A minibinder against an alphaproteobacterial restriction endonuclease

The starting design is an 89-residue minibinder that sets a helix and a small sheet against a largely loop-built surface of a restriction endonuclease from Alphaproteobacteria. The structures and binding effects described here may be plausible, but all are computed and none is measured.

Target sequence: MLNGDTVTRDALADLIRGAVDDTVKQQWPRRAQEPPISSKIAAMLEARLDGFSINGYKVSIVAQDFPDRGPGSWENKSGADLYIGIRVDSLPKLAPPISKGLLIQAKKERVVTHSRADGPPARSKASVDVVDQCEKMVKRSDKGSFVWIYGAAGARAVPASEVIEQAPVPPAFLASRNVAEQFRDVLDCFSGDTTLVADGIFDDDAALGAYLEEIAVRRGVTIDLAPARG

Starting binder: MTERQKMIKVLKKAINGMENDDYENLSKKVKKLIDEFDFVIDADLIKTKKGNKIFMVFKDGDSYEYDLKDLKKFLRYLEKEDKKEKKKQ

This is the structural model for those sequences.
């Protein structure tokens, strides 16, 4: 994508990372859960990037968020709680725009303080099965599916296929990339999935909403990079 | 010491205890290492009909049950990544 324009690639990747990491850092002291953080990431991407100019390009954002629908929620079907689409119409115009999608399951790092004066820690019944969520995402897309780990320093990405392959190694101990590294890989065509797209999702929030319903993902944002007019 | 190196130390103690059937001391040794490190919330020995497992809860809220085969897979992964990091330095 971008006809080898690494300057524009890096600028866009850094803008995306900035919006993601700043949102995660702002919400971390408030002990927000993963779903509100993911919704605020989509809103922050829109607030910072929509209409932004990069090297003769203009960024456009479409965003959609649906309320939780109770038992049998969309996340239980898809394994993902966030969709990100990216479309690039490159300069010079030598080919049609290239579009890719990403499916993301977010996980929050916890900081736990434990006092020995309180005695040994109670055994917990942790019920979250990140491997099952990754298997659901990979059924739809192997190349486009990720776990995002939210921490005090921001977000980092691990491929869903790696979470599955290396199980039972926890995702926190797997090799990861920051969001800028992830999006540089997407823009270099090493990551992301050209089949995780649909007509109109980069131009129309109703079209994005219909697609999110089809793939059973509650939240989505699309990022369109196109030549600026005149 | 990195979190990866700390976890390698925990895994080596757990594997050694399970291989030597030293289950009473295993719980104490693992809990002592957990108290030295802040990345694991809880760990305990679980006795099952098919053998013993170590139950661990990590700071991301996930929990895992590890038999000896799982512990060795985890250790091999971490040692491989640690070796890669040292080559880059």
């Amino acid at each position: 994508m971008l006809n080898g324009d690494t300057v524009t690639r890096d600028a866009l990747a850094d803008l995306i990372r900035g919006a993601v990491d700043d949102t995660v850092k702002q919400q971390w002291p408030r002990r927000a859960q993963e779903p509100p953080i993911s919704s605020k990431i989509a809103a922050m991407l829109e607030a910072r990037l929509d209409g932004f100019s990069i090297n003769g390009y203009k960024v456009s954002i479409v965003a959609q968020d649906f309320p939780d629908r109770g038992p049998g929620s969309w996340e239980n079907k898809s394994g993902a709680d966030l969709y990100i689409g990216i479309r690039v119409d490159s300069l010079p115009k030598l080919a049609p725009p290239i579009s890719k999608g990403l499916l993301i399951q977010a996980k929050k790092e916890r900081v736990v303080t434990h006092s020995r004066a309180d005695g040994p820690p109670a055994r917990s019944k942790a019920s979250v099965d990140v491997v099952d969520q990754c298997e659901k995402m990979v059924k739809r897309s192997d190349k486009g599916s990720f776990v995002w780990i939210y921490g005090a320093a921001g977000a980092r990405a691990v491929p869903a296929s790696e979470v599955i392959e290396q199980a039972p190694v926890p995702p926190a101990f797997l090799a990861s990339r920051n969001v800028a590294e992830q999006f540089r890989d997407v823009l270099d065509c090493f990551s992301g999935d050209t089949t995780l797209v649909a007509d109109g999702i980069f131009d129309d929030d109703a079209a994005l909403g219909a697609y999110l319903e089809e793939i059973a993902v509650r939240r989505g944002v699309t990022i369109d990079l196109a030549p600026a007019r005149g | 010491m990195t979190e990866r190196q700390k976890m390698i130390k925990v895994l080596k103690k757990a594997i050694n205890g399970m291989e030597n059937d030293d289950y009473e001391n295993l719980s104490k040794k693992v809990k002592k290492l957990i108290d030295e490190f802040d990345f694991v919330i809880d760990a305990d020995l679980i006795k099952t009909k098919k053998g013993n497992k170590i139950f661990m809860v990590f700071k991301d809220g996930d929990s895992y049950e590890y038999d000896l085969k799982d512990l060795k897979k985890f250790l091999r992964y971490l040692e491989k990544e640690d070796k890669k990091e040292k080559k880059k330095q």

Residues numbered above 100 belong to the target, and the rest to the binder. Much of the interface follows the nonpolar target segment from P168 to A175. The binder's M7, F39, F58, F74 and L78 gather around F173, while Y64 and Y66 lie against P168. In the third helix, K73 and Y77 hydrogen-bond to target backbone. Elsewhere, D35, D44 and D62 form salt bridges with R116, R123 and K107, respectively. Each step modifies the best design so far, called the reference, and is judged against it.

The first step, R4F with D42L and Y77I, seems to hurt predicted binding. F4 joins the group around F173, and L42 meets P120 and P121. I77 still touches Q166 and V169, but gives up the tyrosine's contact with L174 and its hydrogen bond to the A175 backbone. Isoleucine is shorter and has no hydroxyl, a loss that may outweigh the added nonpolar contacts.

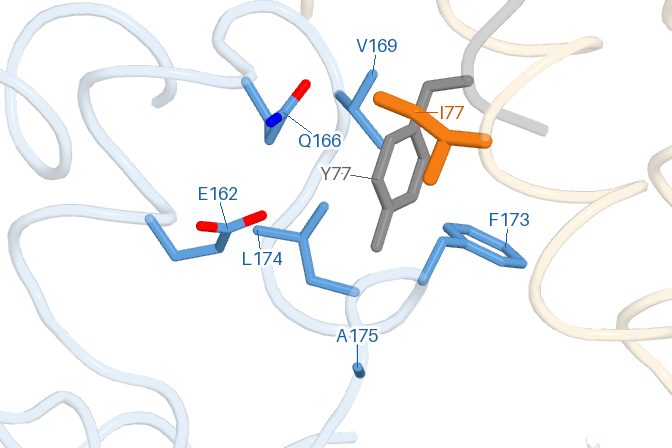
Y77I near Q166, V169, L174 and A175, with the old side chain in gray, the new one in orange and target residues in blue. These views use one predicted model apiece and draw its polar contacts as dashes; the text counts only contacts that most of the models share.

With F55H, V57A and Y77R, the modelled interaction loses much of its strength, and no reliable pose emerges. In the reference, F55 rests on R123, V57 has no lasting target contact, and Y77 lies against V169 and L174. A charged arginine is probably a poor substitute beside those hydrocarbon side chains, although the two strand substitutions may also contribute.

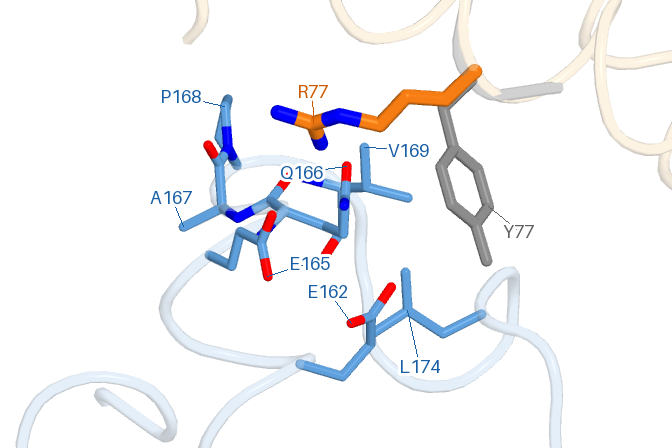
Y77R, laid onto the earlier design's pose, near Q166, V169 and L174.

If K73R and Y77K are made, binding is likely to be far poorer. The variant cannot be placed on the target with confidence, so only the old contacts offer clues. K73 donates hydrogen bonds to the backbone of E165 and A167, a geometry that arginine's broad, flat tip may not reproduce, and lysine at 77 removes the aromatic ring.

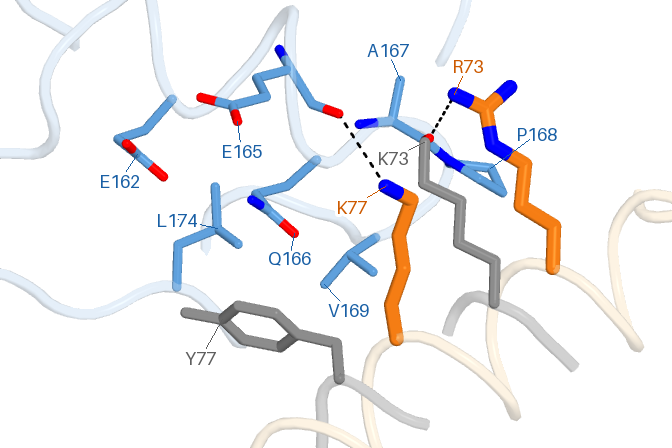
Y77K and K73R beside E165, Q166, A167, V169 and L174.

In silico, D35E with Y77K should lower affinity sharply, and again the pose is uncertain. Glutamate keeps the charge with which D35 pairs with R116, though it carries it farther out. Because that change is conservative and Y77K recurs, suspicion falls mainly on the loss of the tyrosine.

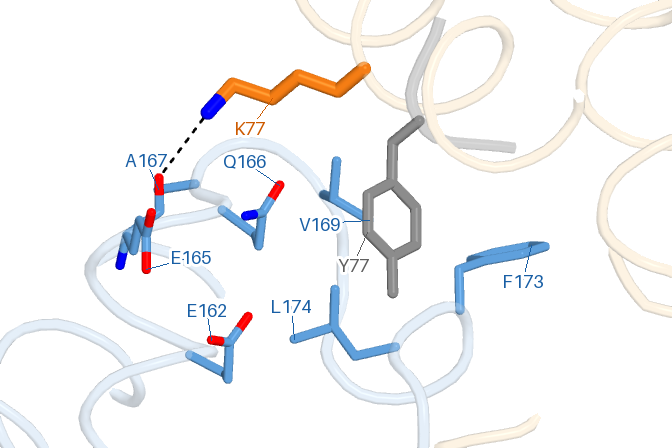
Y77K with Q166, V169, F173 and L174 around it.

Pairing F74P with Y77R appears very damaging to predicted binding, leaving no dependable model of the complex. F74 normally covers V169, P170 and F173. Proline cannot fill that space and tends to break helices, so it may disturb the neighboring contact residues as well. Its effect cannot be separated from that of the arginine.

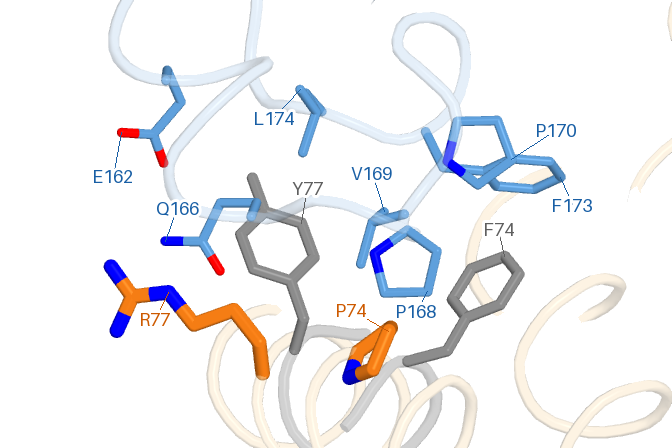
Y77R and F74P, laid onto the earlier design's pose, near V169, P170, F173 and L174.

The variant carrying E3L, I46A and E81K makes a weaker computed interaction than the reference. L3 settles against F173, which the glutamate only grazed. A46 brushes R123, where the isoleucine had no persistent contact, and K81 loses a faint touch on A175. These small changes do not explain the decline.

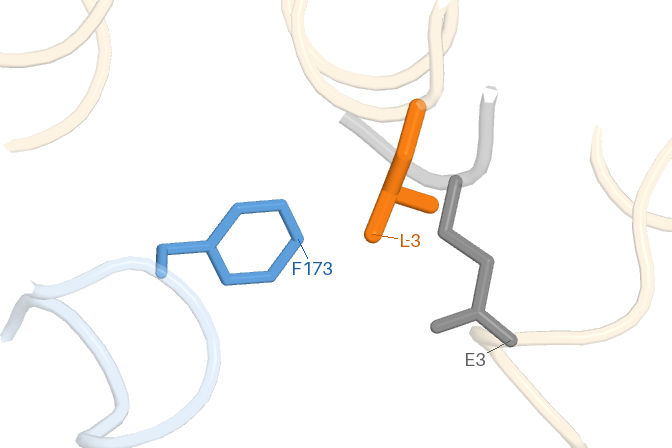
E3L beside the target's F173.

With V57F, K59E and G61P in place, binding is expected to be much poorer. No trustworthy pose is found. The original residues touch the target lightly at most, with K59 near E109 and R110, and G61 near R110. Glutamate could repel E109, and proline could strain the binder's turn, since it forbids many backbone angles open to glycine.

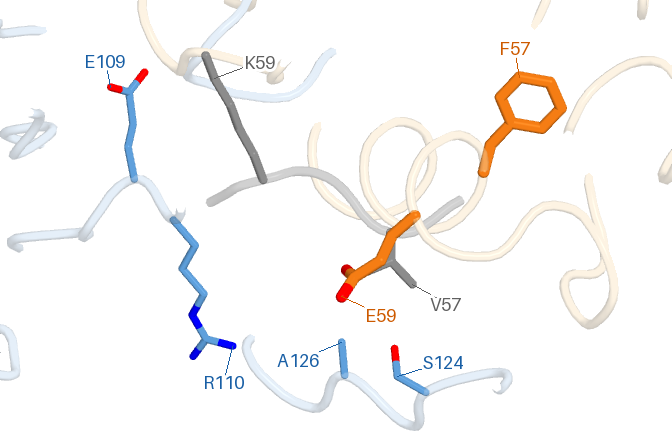
K59E and V57F, laid onto the earlier design's pose, with E109, R110, S124 and A126.

By calculation, D42A, D60Y and E81I together should leave affinity about the same. A42 meets P121, and I81 grazes A175 as the glutamate did. Y60 rests on E109 and A172, whereas the aspartate only skimmed the stretch from K107 to R110. The added contact brings no clear benefit, and the starting design remains the reference.

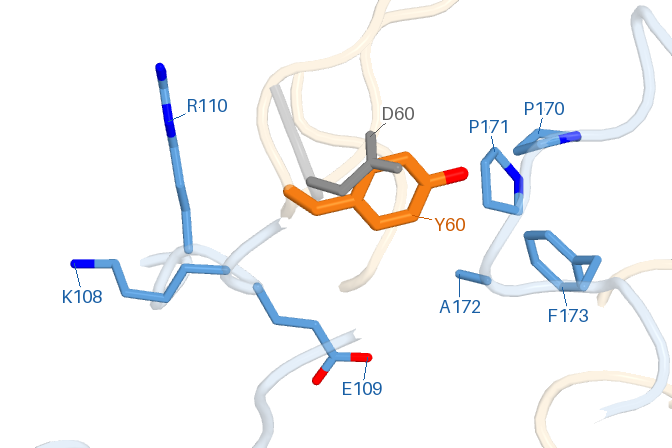
D60Y near K108, E109, R110 and A172.

The combination of D35N and Y66N seems to hurt modelled binding badly. Neutral N35 drops the salt bridge to R116. N66 scarcely reaches P168, where the tyrosine both lay against the ring and hydrogen-bonded to the backbone. The D62 bridge to K107 disappears too. Losing both charge pairing and aromatic packing could account for the large drop, though the shares are unknown.

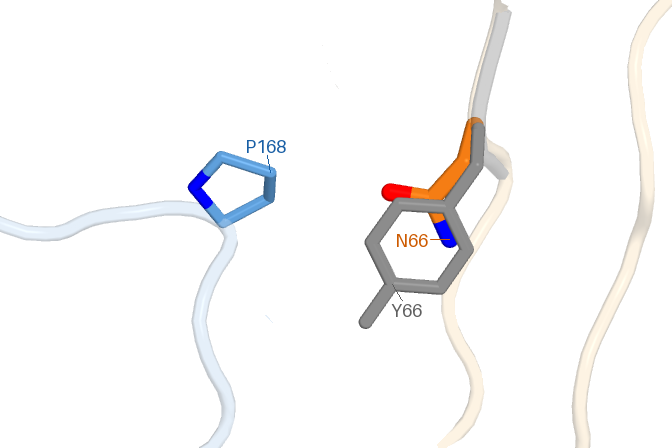
Y66N beside P168, with the old binder laid onto the new pose.

Under F58A and Y64F, the predicted interaction loses strength. A58 no longer reaches P170 or F173, and F64 touches S127 in place of the tyrosine's partners, P168 and P170. Aromatic faces pack well on proline rings, and both positions have now lost such packing. One possibility is that removing the bulk at 58 lets the nearby ring at 64 slip.

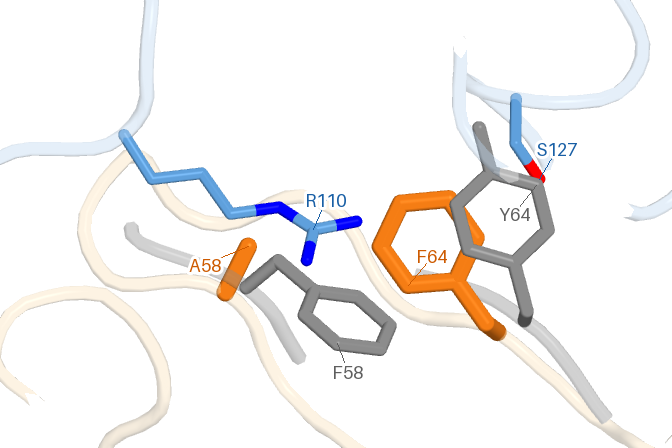
Y64F and F58A with R110 and S127, the old binder laid onto the new pose.

If K32D, Y64W and E81Q are made, binding is likely to be far better. W64 keeps P168 and P170 and extends to S127, V130, V131 and P171, so the larger ring spans a nonpolar patch that tyrosine covered only in part. The binder's I46 also meets R123. Position 32 has no steady target contact before or after, and Q81 still only brushes A175. Tryptophan is thus the likeliest source of the gain, though it is not tested alone. All three substitutions pass into the new reference.

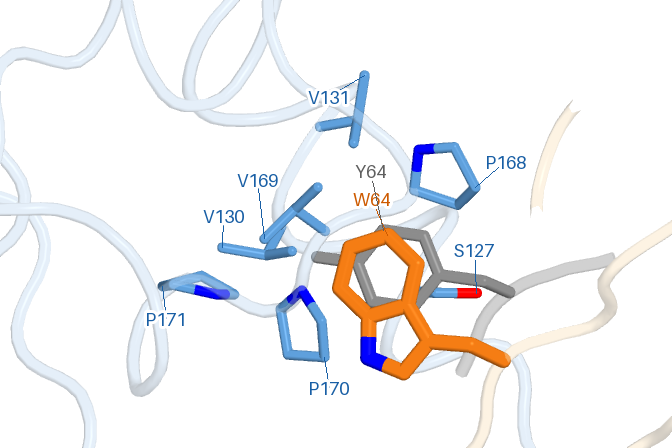
Y64W among S127, V130, V131, P168, P170 and P171.

In silico, adding E3L, D42F and W64Y should lower affinity. L3 rests on F173, F42 lies against P120 and P121, and the binder's E65 gains a salt bridge to R123. The restored tyrosine, however, retreats to P168 and P170, releasing S127, V130, V131 and P171. This supports the idea that coverage of the valine patch matters, and the reference keeps W64.

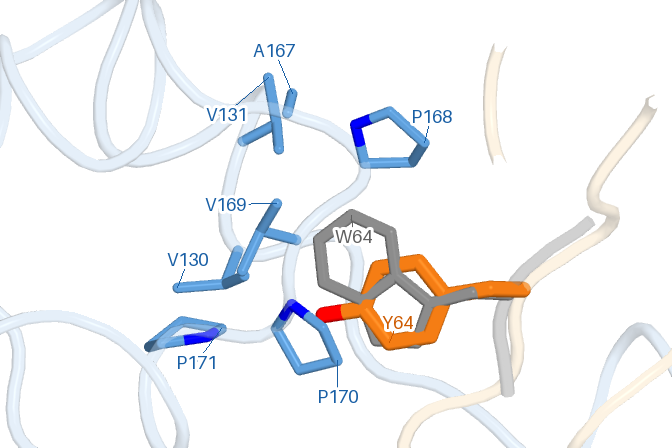
W64Y near V130, V131, P168, P170 and P171.

The pair V57L and Q81M looks neutral for predicted binding. L57 touches P121 just as the valine does in the reference, and M81 remains at the fringe of A175. Elsewhere, I41 gains H114 and K59 pairs with E109, while W64 loses P171. These shifts may roughly cancel, and neither substitution is kept.

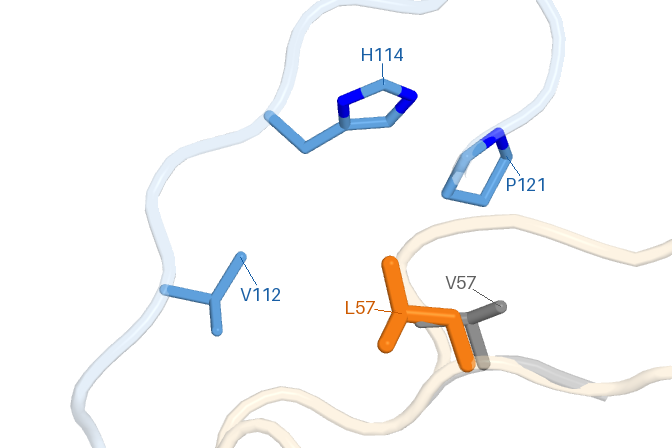
V57L with V112, H114 and P121.

With V40N and W64F, the modelled interaction gains strength over the reference. V40 had no stable contact, but N40 lies against V111 and V112 and hydrogen-bonds to the backbone of R110 and V112. Its amide can both donate and accept, which suits an exposed loop backbone. The pose shifts, bringing K31 and D42 into hydrogen bonds with the S115 backbone and taking I46 off R123.

F64 gives up S127 but holds both valines along with P168, P170 and P171. It did not do so alongside F58A, which suggests that its fit depends on the surrounding residues. Neither substitution can be credited alone, and both are carried forward.

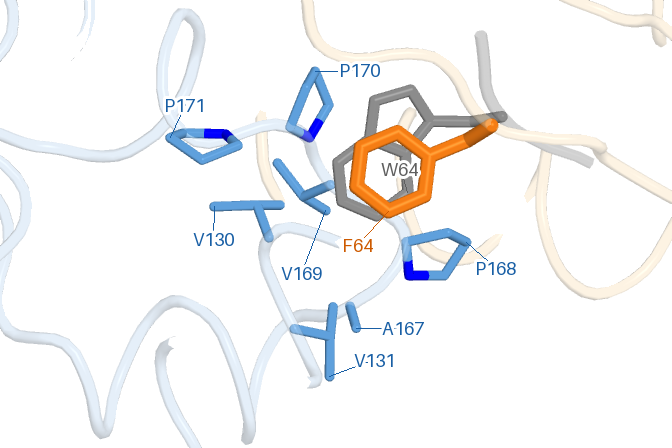
W64F among V130, V131, P168, P170 and P171.

Making Y66W and D70S is likely to leave binding far poorer. W66 touches P170 as well as P168 but lacks the tyrosine's hydrogen bond to the P168 backbone, while S70 keeps the aspartate's contact with P168. The pose moves, K31 and N40 lose their bonds to S115 and R110, and F39 leaves F173. Both replacements of Y66, smaller and larger, forfeit its hydrogen bond, so the tyrosine's particular geometry may matter more than bulk.

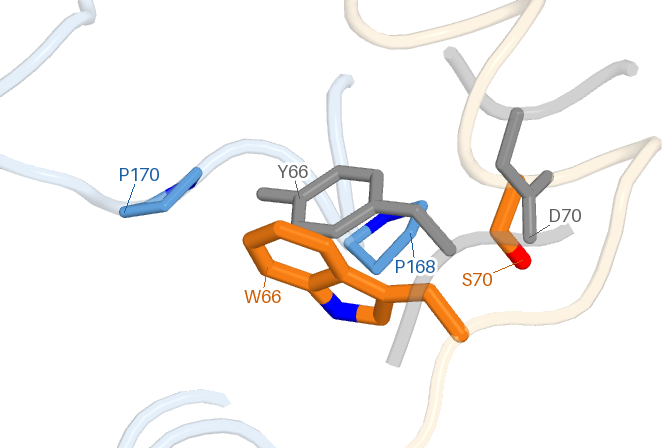
Y66W and D70S beside P168 and P170.

The best design overall is the one reached with V40N and W64F. It differs from the start by K32D, V40N, Y64F and E81Q, has a confidently modelled interface, and is predicted to bind far better.

Final binder: MTERQKMIKVLKKAINGMENDDYENLSKKVKDLIDEFDFNIDADLIKTKKGNKIFMVFKDGDSFEYDLKDLKKFLRYLEKQDKKEKKKQ

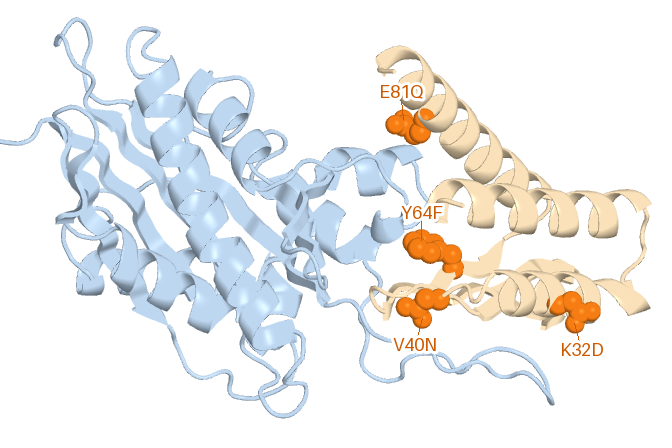
The whole final complex, with the target in pale blue, the binder in pale orange and the side chains that differ from the start as orange spheres.

For this target, the predictions favor aromatic packing along the P168 to F173 segment, anchored by hydrogen bonds to exposed backbone. F58 and F74 cover P170 and F173, and position 64 does best with tryptophan or phenylalanine placed to reach V130 and V131. Tyrosines at 66 and 77 supply both a ring and a hydrogen bond. K73 and N40 engage further backbone, while the acidic D35, D62 and E65 meet R116, K107 and R123.

The predictions argue against a positive charge at 77, replacing Y66, shrinking F58, or putting proline at 61 or 74, although each of these comes with other substitutions. They show no net reward in variants that add hydrophobic side chains at 3, 4, 42 or 81.